User: The target is a DNA-directed DNA polymerase from Weeksellaceae, possibly a single domain of it.

Target sequence: MRKEKILAIDLETTGLDPFIDYIVSIAISFEKGTGFNIVLPFYKNKARAKEFLRPILPILEDETITKVFHNAKFDLKFFHQYGIDIKGEIIDTMILDYLLDPNRKTHGLKEISELHLQYHQISYKEMLKDIVIVDVPKEELTKYACEDADLTLQLYHYLIQQLNQNWNGYSN

Starting minibinder: MLTKEEKKEKLTKLITKYLYNMMDGNYEEAEKILKEIKEVGGYEMNPNYDIEKGEIKPVSFSEPKEE

In silico complex, binder last:
Amino acid sequence: MRKEKILAIDLETTGLDPFIDYIVSIAISFEKGTGFNIVLPFYKNKARAKEFLRPILPILEDETITKVFHNAKFDLKFFHQYGIDIKGEIIDTMILDYLLDPNRKTHGLKEISELHLQYHQISYKEMLKDIVIVDVPKEELTKYACEDADLTLQLYHYLIQQLNQNWNGYSN
Amino acid sequence: MLTKEEKKEKLTKLITKYLYNMMDGNYEEAEKILKEIKEVGGYEMNPNYDIEKGEIKPVSFSEPKEE
Repeated sequence: MRKEKILAIDLETTGLDPFIDYIVSIAISFEKGTGFNIVLPFYKNKARAKEFLRPILPILEDETITKVFHNAKFDLKFFHQYGIDIKGEIIDTMILDYLLDPNRKTHGLKEISELHLQYHQISYKEMLKDIVIVDVPKEELTKYACEDADLTLQLYHYLIQQLNQNWNGYSN
Repeated sequence: MLTKEEKKEKLTKLITKYLYNMMDGNYEEAEKILKEIKEVGGYEMNPNYDIEKGEIKPVSFSEPKEE
């Protein structure tokens, strides 16, 4: 019997607009405390970027692997612009956190990682220190991106557990 | 000797296999595959992140040296 396979995925980009901005790196986490990051030094060439990503396309397109994102719509729009079709069940930890507490104003990854996991992460702005993302040293970018992916995976497990507990409570 | 195209295809298959073994928890097999990747060459991986320091253990790669 196969165990369910789950990947958390995080993109770092040059900006927020998938039509004009570019992917700078793709981080993946499949187990707590692990991460795998691909940095695209030729980020402005989407076709070359897709070719460079060939080794991970089978995993991204594997329907048996659940893909977890924080704010999935953002990442999926970028992948679409690169002609990459993410397959399998898509889960969004920002939506899961909203379902757990719809009255809280924000559900950002840093905030809910601190709230739920007692994990303090420096902000994106603090990581950049007034430089643009393409100038961030590869080691520092990888560290930040893999941390985001790992936290997304851990939050998935936490939020599913919490939602199951609350659901069982209501059914009484 | 492998052509440039043959090296790219072999590296693609090895990296994919490596990732699947890492996902499956087959770490011993994954390490063997990683050694094969390094022996083929033309591919450079970033340093692994040290898990004991509370950091993630990342694996990344850069584009092979220009053709």

Reply: All structures and binding changes discussed here are computed predictions, not experimental observations.

User: In the binder's second helix, Tyr27 hydrogen-bonds to target Glu31. What does Tyr27Trp do?

Reply: Predicted affinity decreases, and the mutant has no reliable placement on the target. Tryptophan may be unable to reproduce the bond made by the tyrosine hydroxyl. The starting sequence remains the working design.

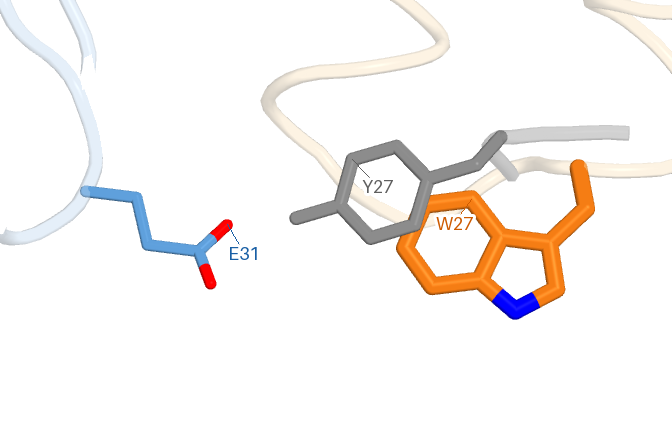
Tyr27Trp is overlaid on the earlier pose near target Glu31, with the old side chain gray, the new one orange and target residues blue. In every panel, a dashed line is a polar contact in that particular model; the text counts only contacts that most of the models share.

User: Met23, in the binder's first helix, nestles against target Lys5, Leu7, Phe30, Ile59 and Ile65. What about Met23Arg?

Reply: This swap is expected to hurt and is dropped. Its pose is uncertain, but a mostly hydrophobic pocket edged by lysine probably resists a positive charge.

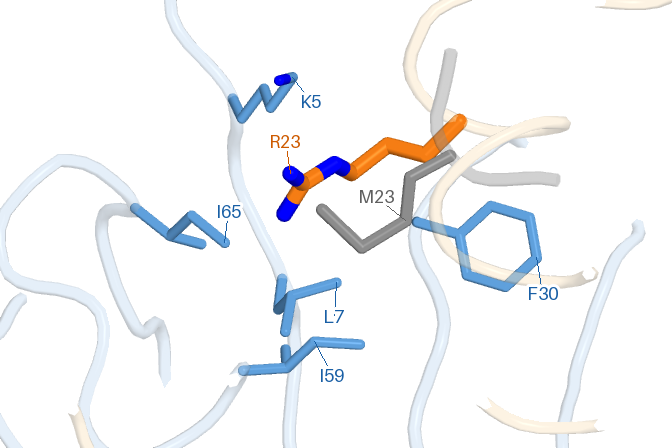
Met23Arg is overlaid on the earlier pose among target Lys5, Leu7, Phe30, Ile59 and Ile65.

User: Next door, binder Asp24 forms a salt bridge with target Lys5. And Asp24Asn?

Reply: Predicted affinity hardly moves, so aspartate stays. Asparagine keeps the shape without the charge, suggesting the charge is dispensable, though an unreliable pose leaves that in doubt.

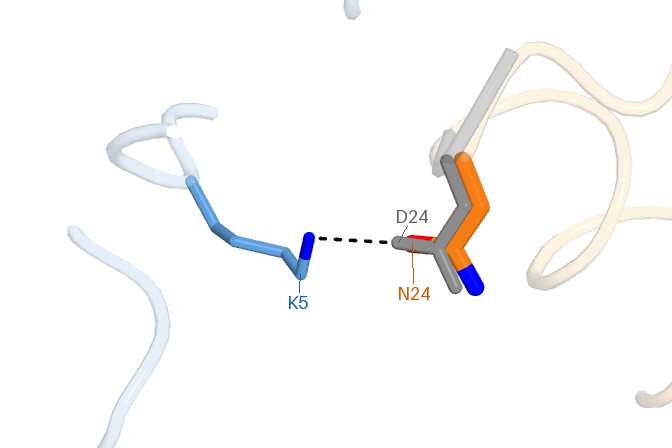
Asp24Asn is shown beside target Lys5.

User: Pro58, on the binder's second strand, rests on target Thr142. How does Pro58Arg fare?

Reply: Predicted affinity decreases, and proline is kept. No dependable pose emerges; arginine may be too bulky here, or be repelled by target Lys143.

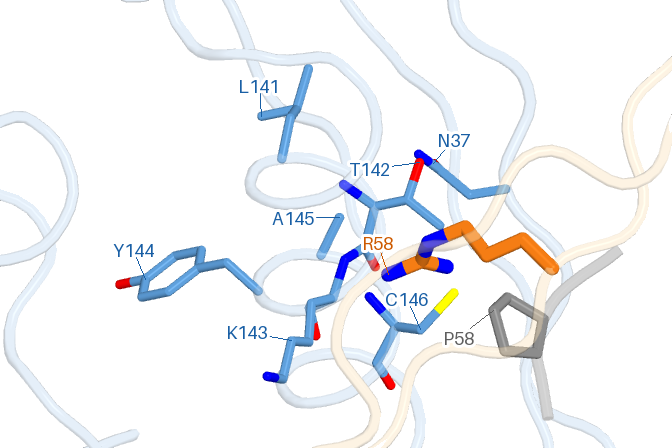
Pro58Arg is overlaid on the earlier pose near target Asn37, Thr142, Lys143 and Cys146.

User: Binder Lys57, on the same strand, grazes target Gly33 and Gly35. What happens with Lys57Leu?

Reply: The swap is expected to make little difference and is not adopted. The binder shifts position, and leucine finds no lasting contact, so this side chain probably contributes little.

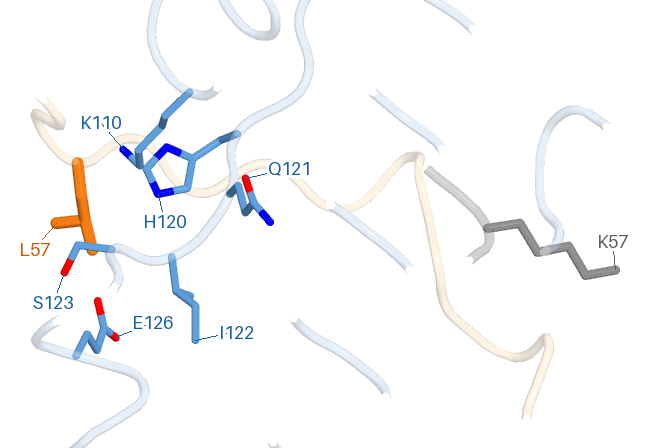
Lys57Leu is shown with the old binder overlaid on the new pose, near target Lys110, His120, Gln121 and Ile122.

User: Glu9, in the binder's first helix, lightly touches target Arg54. What about Glu9Lys?

Reply: It is expected to hurt, so glutamate stays. The placement is uncertain, but reversing the charge plausibly turns attraction to that arginine into repulsion.

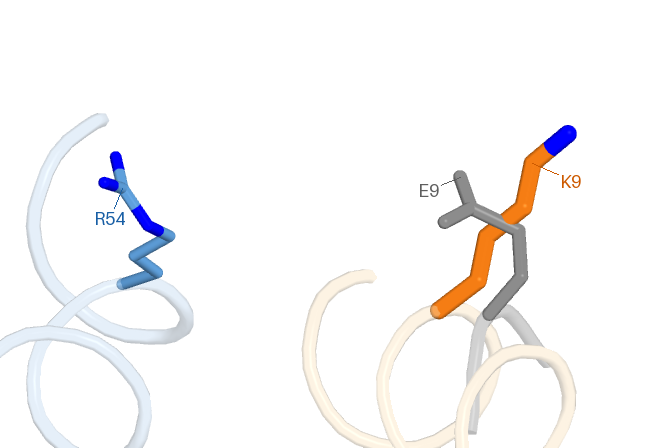
Glu9Lys is shown beside target Arg54.

User: Back at binder Asp24, the partner of target Lys5, what does Asp24Met do?

Reply: Predicted affinity decreases, and the mutant is discarded. It cannot be placed with confidence. Since asparagine is tolerated, methionine's length or lack of polarity seems a likelier cause than the lost charge alone.

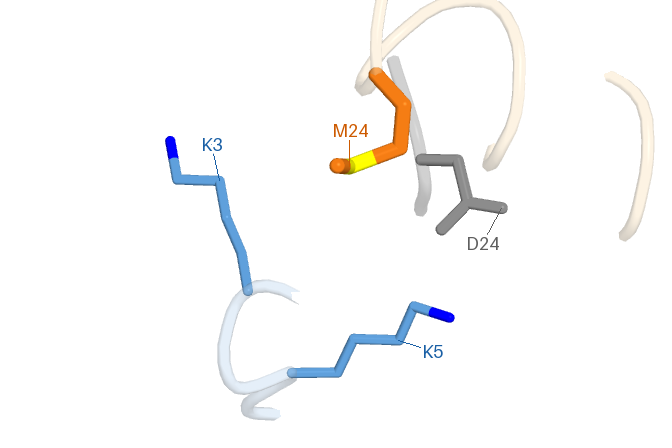
Asp24Met is overlaid on the earlier pose near target Lys3 and Lys5.

User: And Met23Phe, where the binder's methionine fills the pocket around target Phe30, Ile59 and Ile65?

Reply: Predicted affinity is about the same, so methionine remains. In a shifted pose, phenylalanine contacts target Lys5, Leu7, Phe30 and Ile65 but loses Ile59. Binder Glu5 also reaches target Pro41 and Phe42, and binder Lys8 meets target Phe52. The pocket apparently accepts another hydrophobic shape.

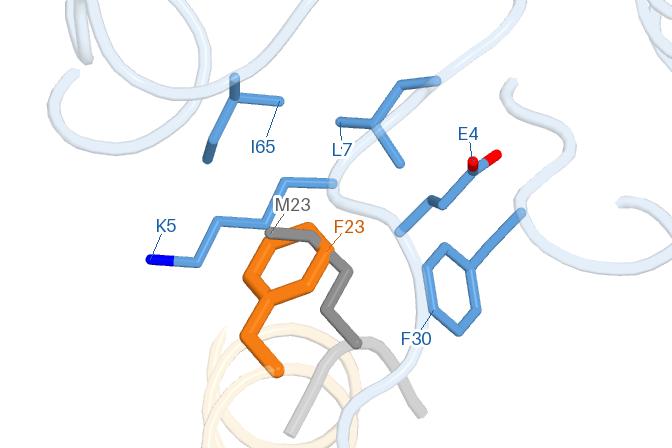
Met23Phe is shown with the old binder overlaid on the new pose, near target Lys5, Leu7, Phe30 and Ile65.

User: Pro47, on the binder's first strand, has no consistent target contact. What comes of Pro47Tyr?

Reply: Predicted affinity increases, and this mutant becomes the working design. The pose shifts, and tyrosine lies against target Thr142. The ring adds contact surface, and replacing proline frees a backbone NH, which may favor strand pairing.

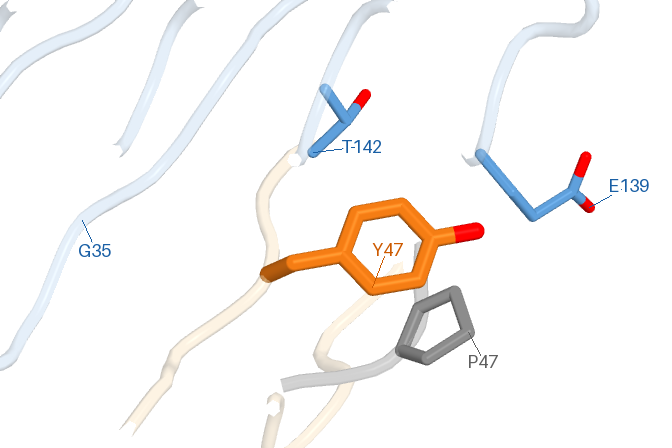
Pro47Tyr is shown with the old binder overlaid on the new pose, near target Gly35, Glu139 and Thr142.

User: Binder Met23 now touches target Phe30, Ile59 and Ile65. How about Met23Ile?

Reply: No real change in affinity is predicted, and the swap is left out. Isoleucine contacts target Lys5, Leu7, Phe30 and Ile59, again suggesting that hydrophobicity matters more than exact shape.

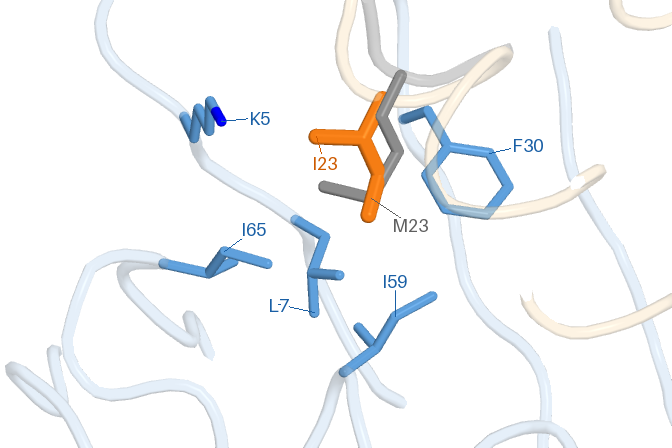
Met23Ile is shown among target Lys5, Leu7, Phe30, Ile59 and Ile65.

User: Ile56, on the binder's second strand, just brushes target Lys143. What does Ile56Val do?

Reply: It is expected to be roughly neutral, so isoleucine stays. The shorter valine makes no persistent contact, but there was probably little to lose.

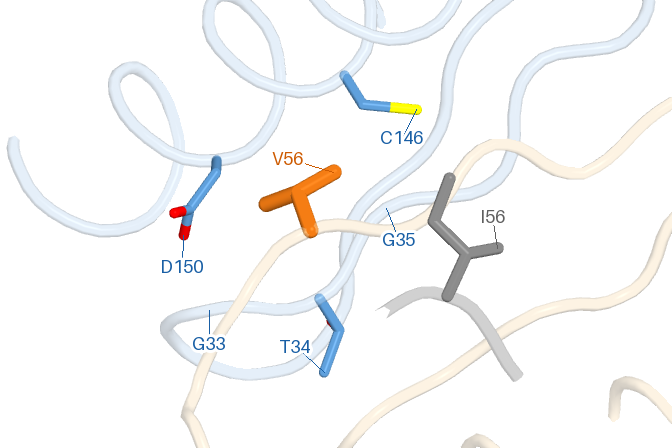
Ile56Val is shown with the old binder overlaid on the new pose, near target Gly33, Thr34, Gly35, Cys146 and Asp150.

User: Tyr18, in the binder's first helix, makes slight contact with target Phe36. And Tyr18Ile?

Reply: Predicted affinity decreases, and tyrosine is retained. The pose is unreliable, and so light a contact does not readily explain the loss.

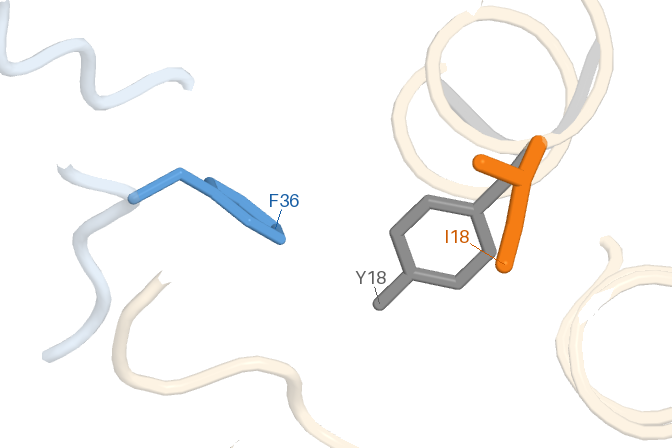
Tyr18Ile is shown beside target Phe36.

User: On that helix, binder Tyr20 leans on target Ile59 and hydrogen-bonds to target Asp62. What about Tyr20Lys?

Reply: This is expected to hurt badly and is rejected. No trustworthy pose emerges. Lysine could in principle pair with the aspartate, but it probably cannot replace a ring that covers hydrophobic surface while positioning a hydroxyl.

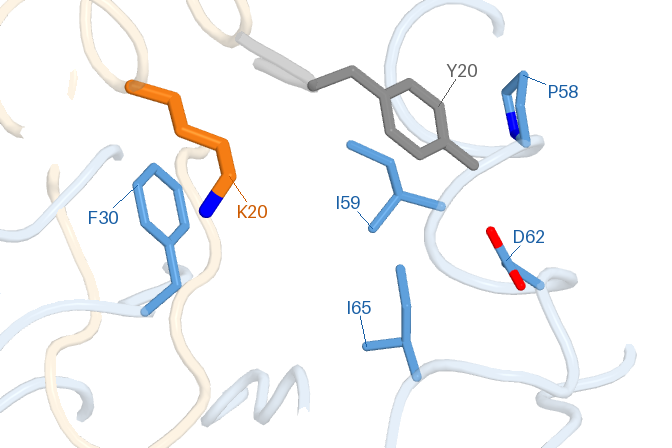
Tyr20Lys is overlaid on the earlier pose near target Pro58, Ile59, Asp62 and Ile65.

User: What if binder Asp24, still bridging to target Lys5, undergoes Asp24Gln?

Reply: Predicted affinity decreases, so aspartate stays. The pose is again doubtful. Glutamine is polar like asparagine but longer, like methionine, which suggests this position prefers a short side chain.

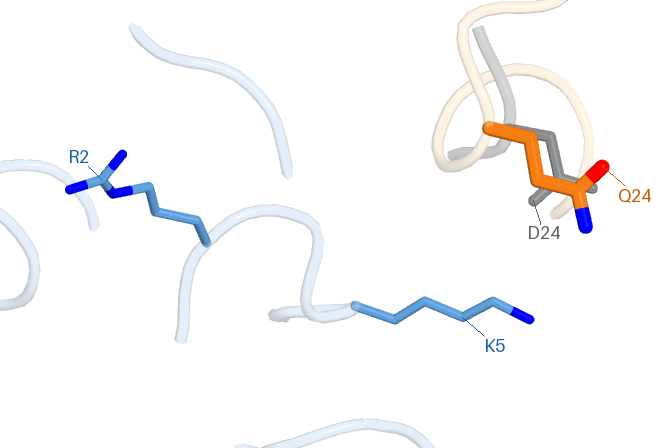
Asp24Gln is shown near target Arg2 and Lys5.

User: Asn48, on the binder's first strand, skims target Thr34 and Gly35. How does Asn48Phe fare?

Reply: It is expected to help and joins Pro47Tyr in the working design. Phenylalanine settles against target Thr34. Binder Met45 gains a backbone hydrogen bond to target Val39 and contact with target Pro41, while binder Asn46 meets target Ile38. Binder Glu44 loses its salt bridge to target Lys138. The ring may seat the strand more closely along the target's own.

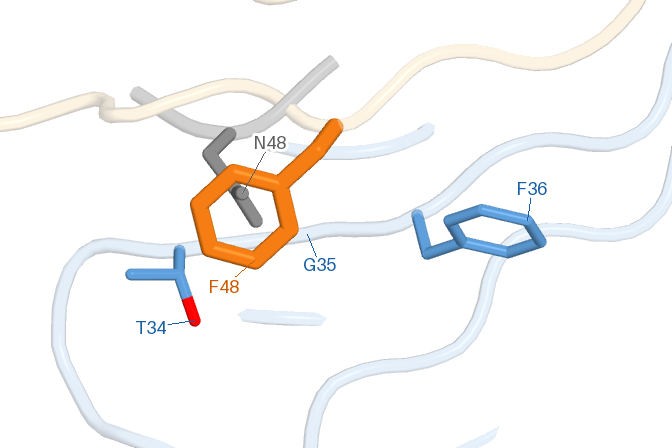
Asn48Phe is shown near target Thr34, Gly35 and Phe36.

User: Binder Glu44, in a loop, now only grazes target Lys138, while binder Asn46, on the first strand, touches target Phe36 and Ile38. What does Glu44Tyr+Asn46Met do?

Reply: Predicted affinity increases greatly, and both swaps enter the working design. Tyrosine lies on target Phe52 and Pro55, while methionine keeps the contacts with target Phe36 and Ile38. Binder Tyr18, Tyr43 and Met45 gain contact with target Phe36, Phe52 and Val39, respectively, while binder Thr12 and Phe61 leave target Pro55. Better coverage of hydrophobic surface is the likely reason, though neither swap can be credited alone.

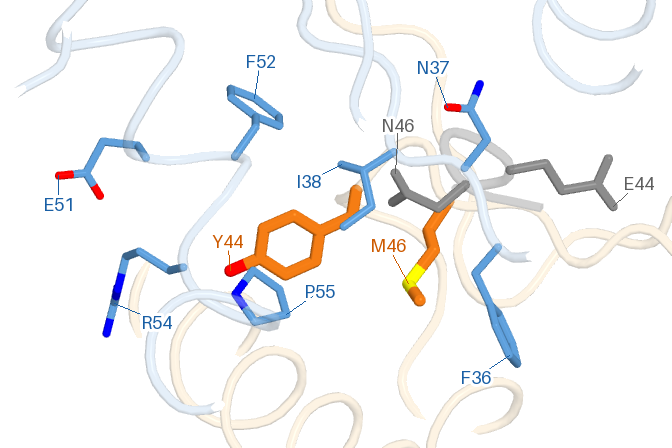
Glu44Tyr+Asn46Met is shown near target Phe36, Ile38, Phe52 and Pro55.

User: Lys65, in the binder's tail, has a glancing contact with target Phe42. What about Lys65Pro?

Reply: Predicted affinity is essentially unchanged, so lysine stays. Proline sits against target Phe42, but this contact on a probably flexible tail seems to add little.

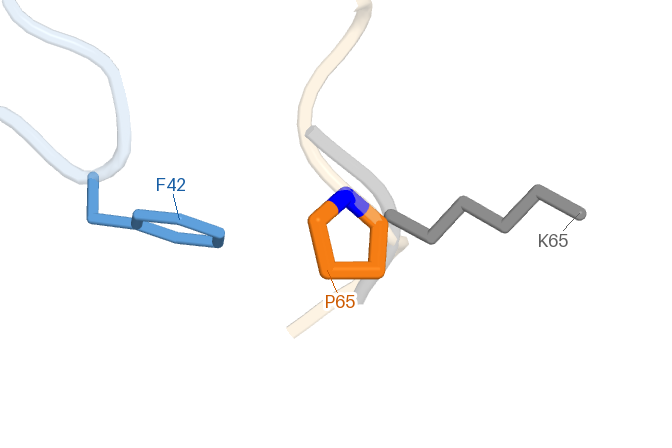
Lys65Pro is shown beside target Phe42.

User: Which design is best overall, and what does this target want?

Reply: The best carries Glu44Tyr+Asn46Met+Pro47Tyr+Asn48Phe. Its predicted affinity is far above the start's, and its interface is modelled with confidence.

Final sequence: MLTKEEKKEKLTKLITKYLYNMMDGNYEEAEKILKEIKEVGGYYMMYFYDIEKGEIKPVSFSEPKEE

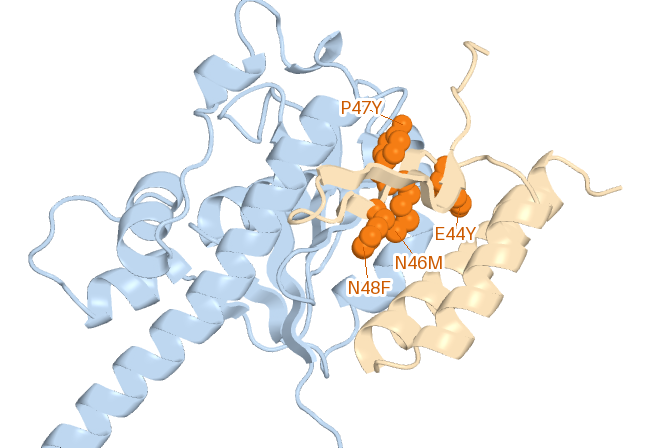
The final complex shows the target in pale blue, the binder in pale orange and the side chains differing from the start as orange spheres.

The predictions favor a binder strand that pairs with the target's backbone at Gly35, Asn37 and Val39 and carries large hydrophobic or aromatic side chains. Binder Tyr47 covers target Val39, Lys138 and Thr142, and binder Phe48 covers target Thr34 and Phe36. Binder Tyr44 and Met46, favored as a pair, reach target Phe52, Pro55, Phe36 and Ile38.

On the binder's helices, the predictions favor tyrosines at 18, 27 and especially 20, a hydrophobic residue at 23, a short polar one at 24, and glutamate at 9 facing target Arg54. They argue against positive charges at binder positions 9, 20, 23 and 58, and against longer side chains at 24.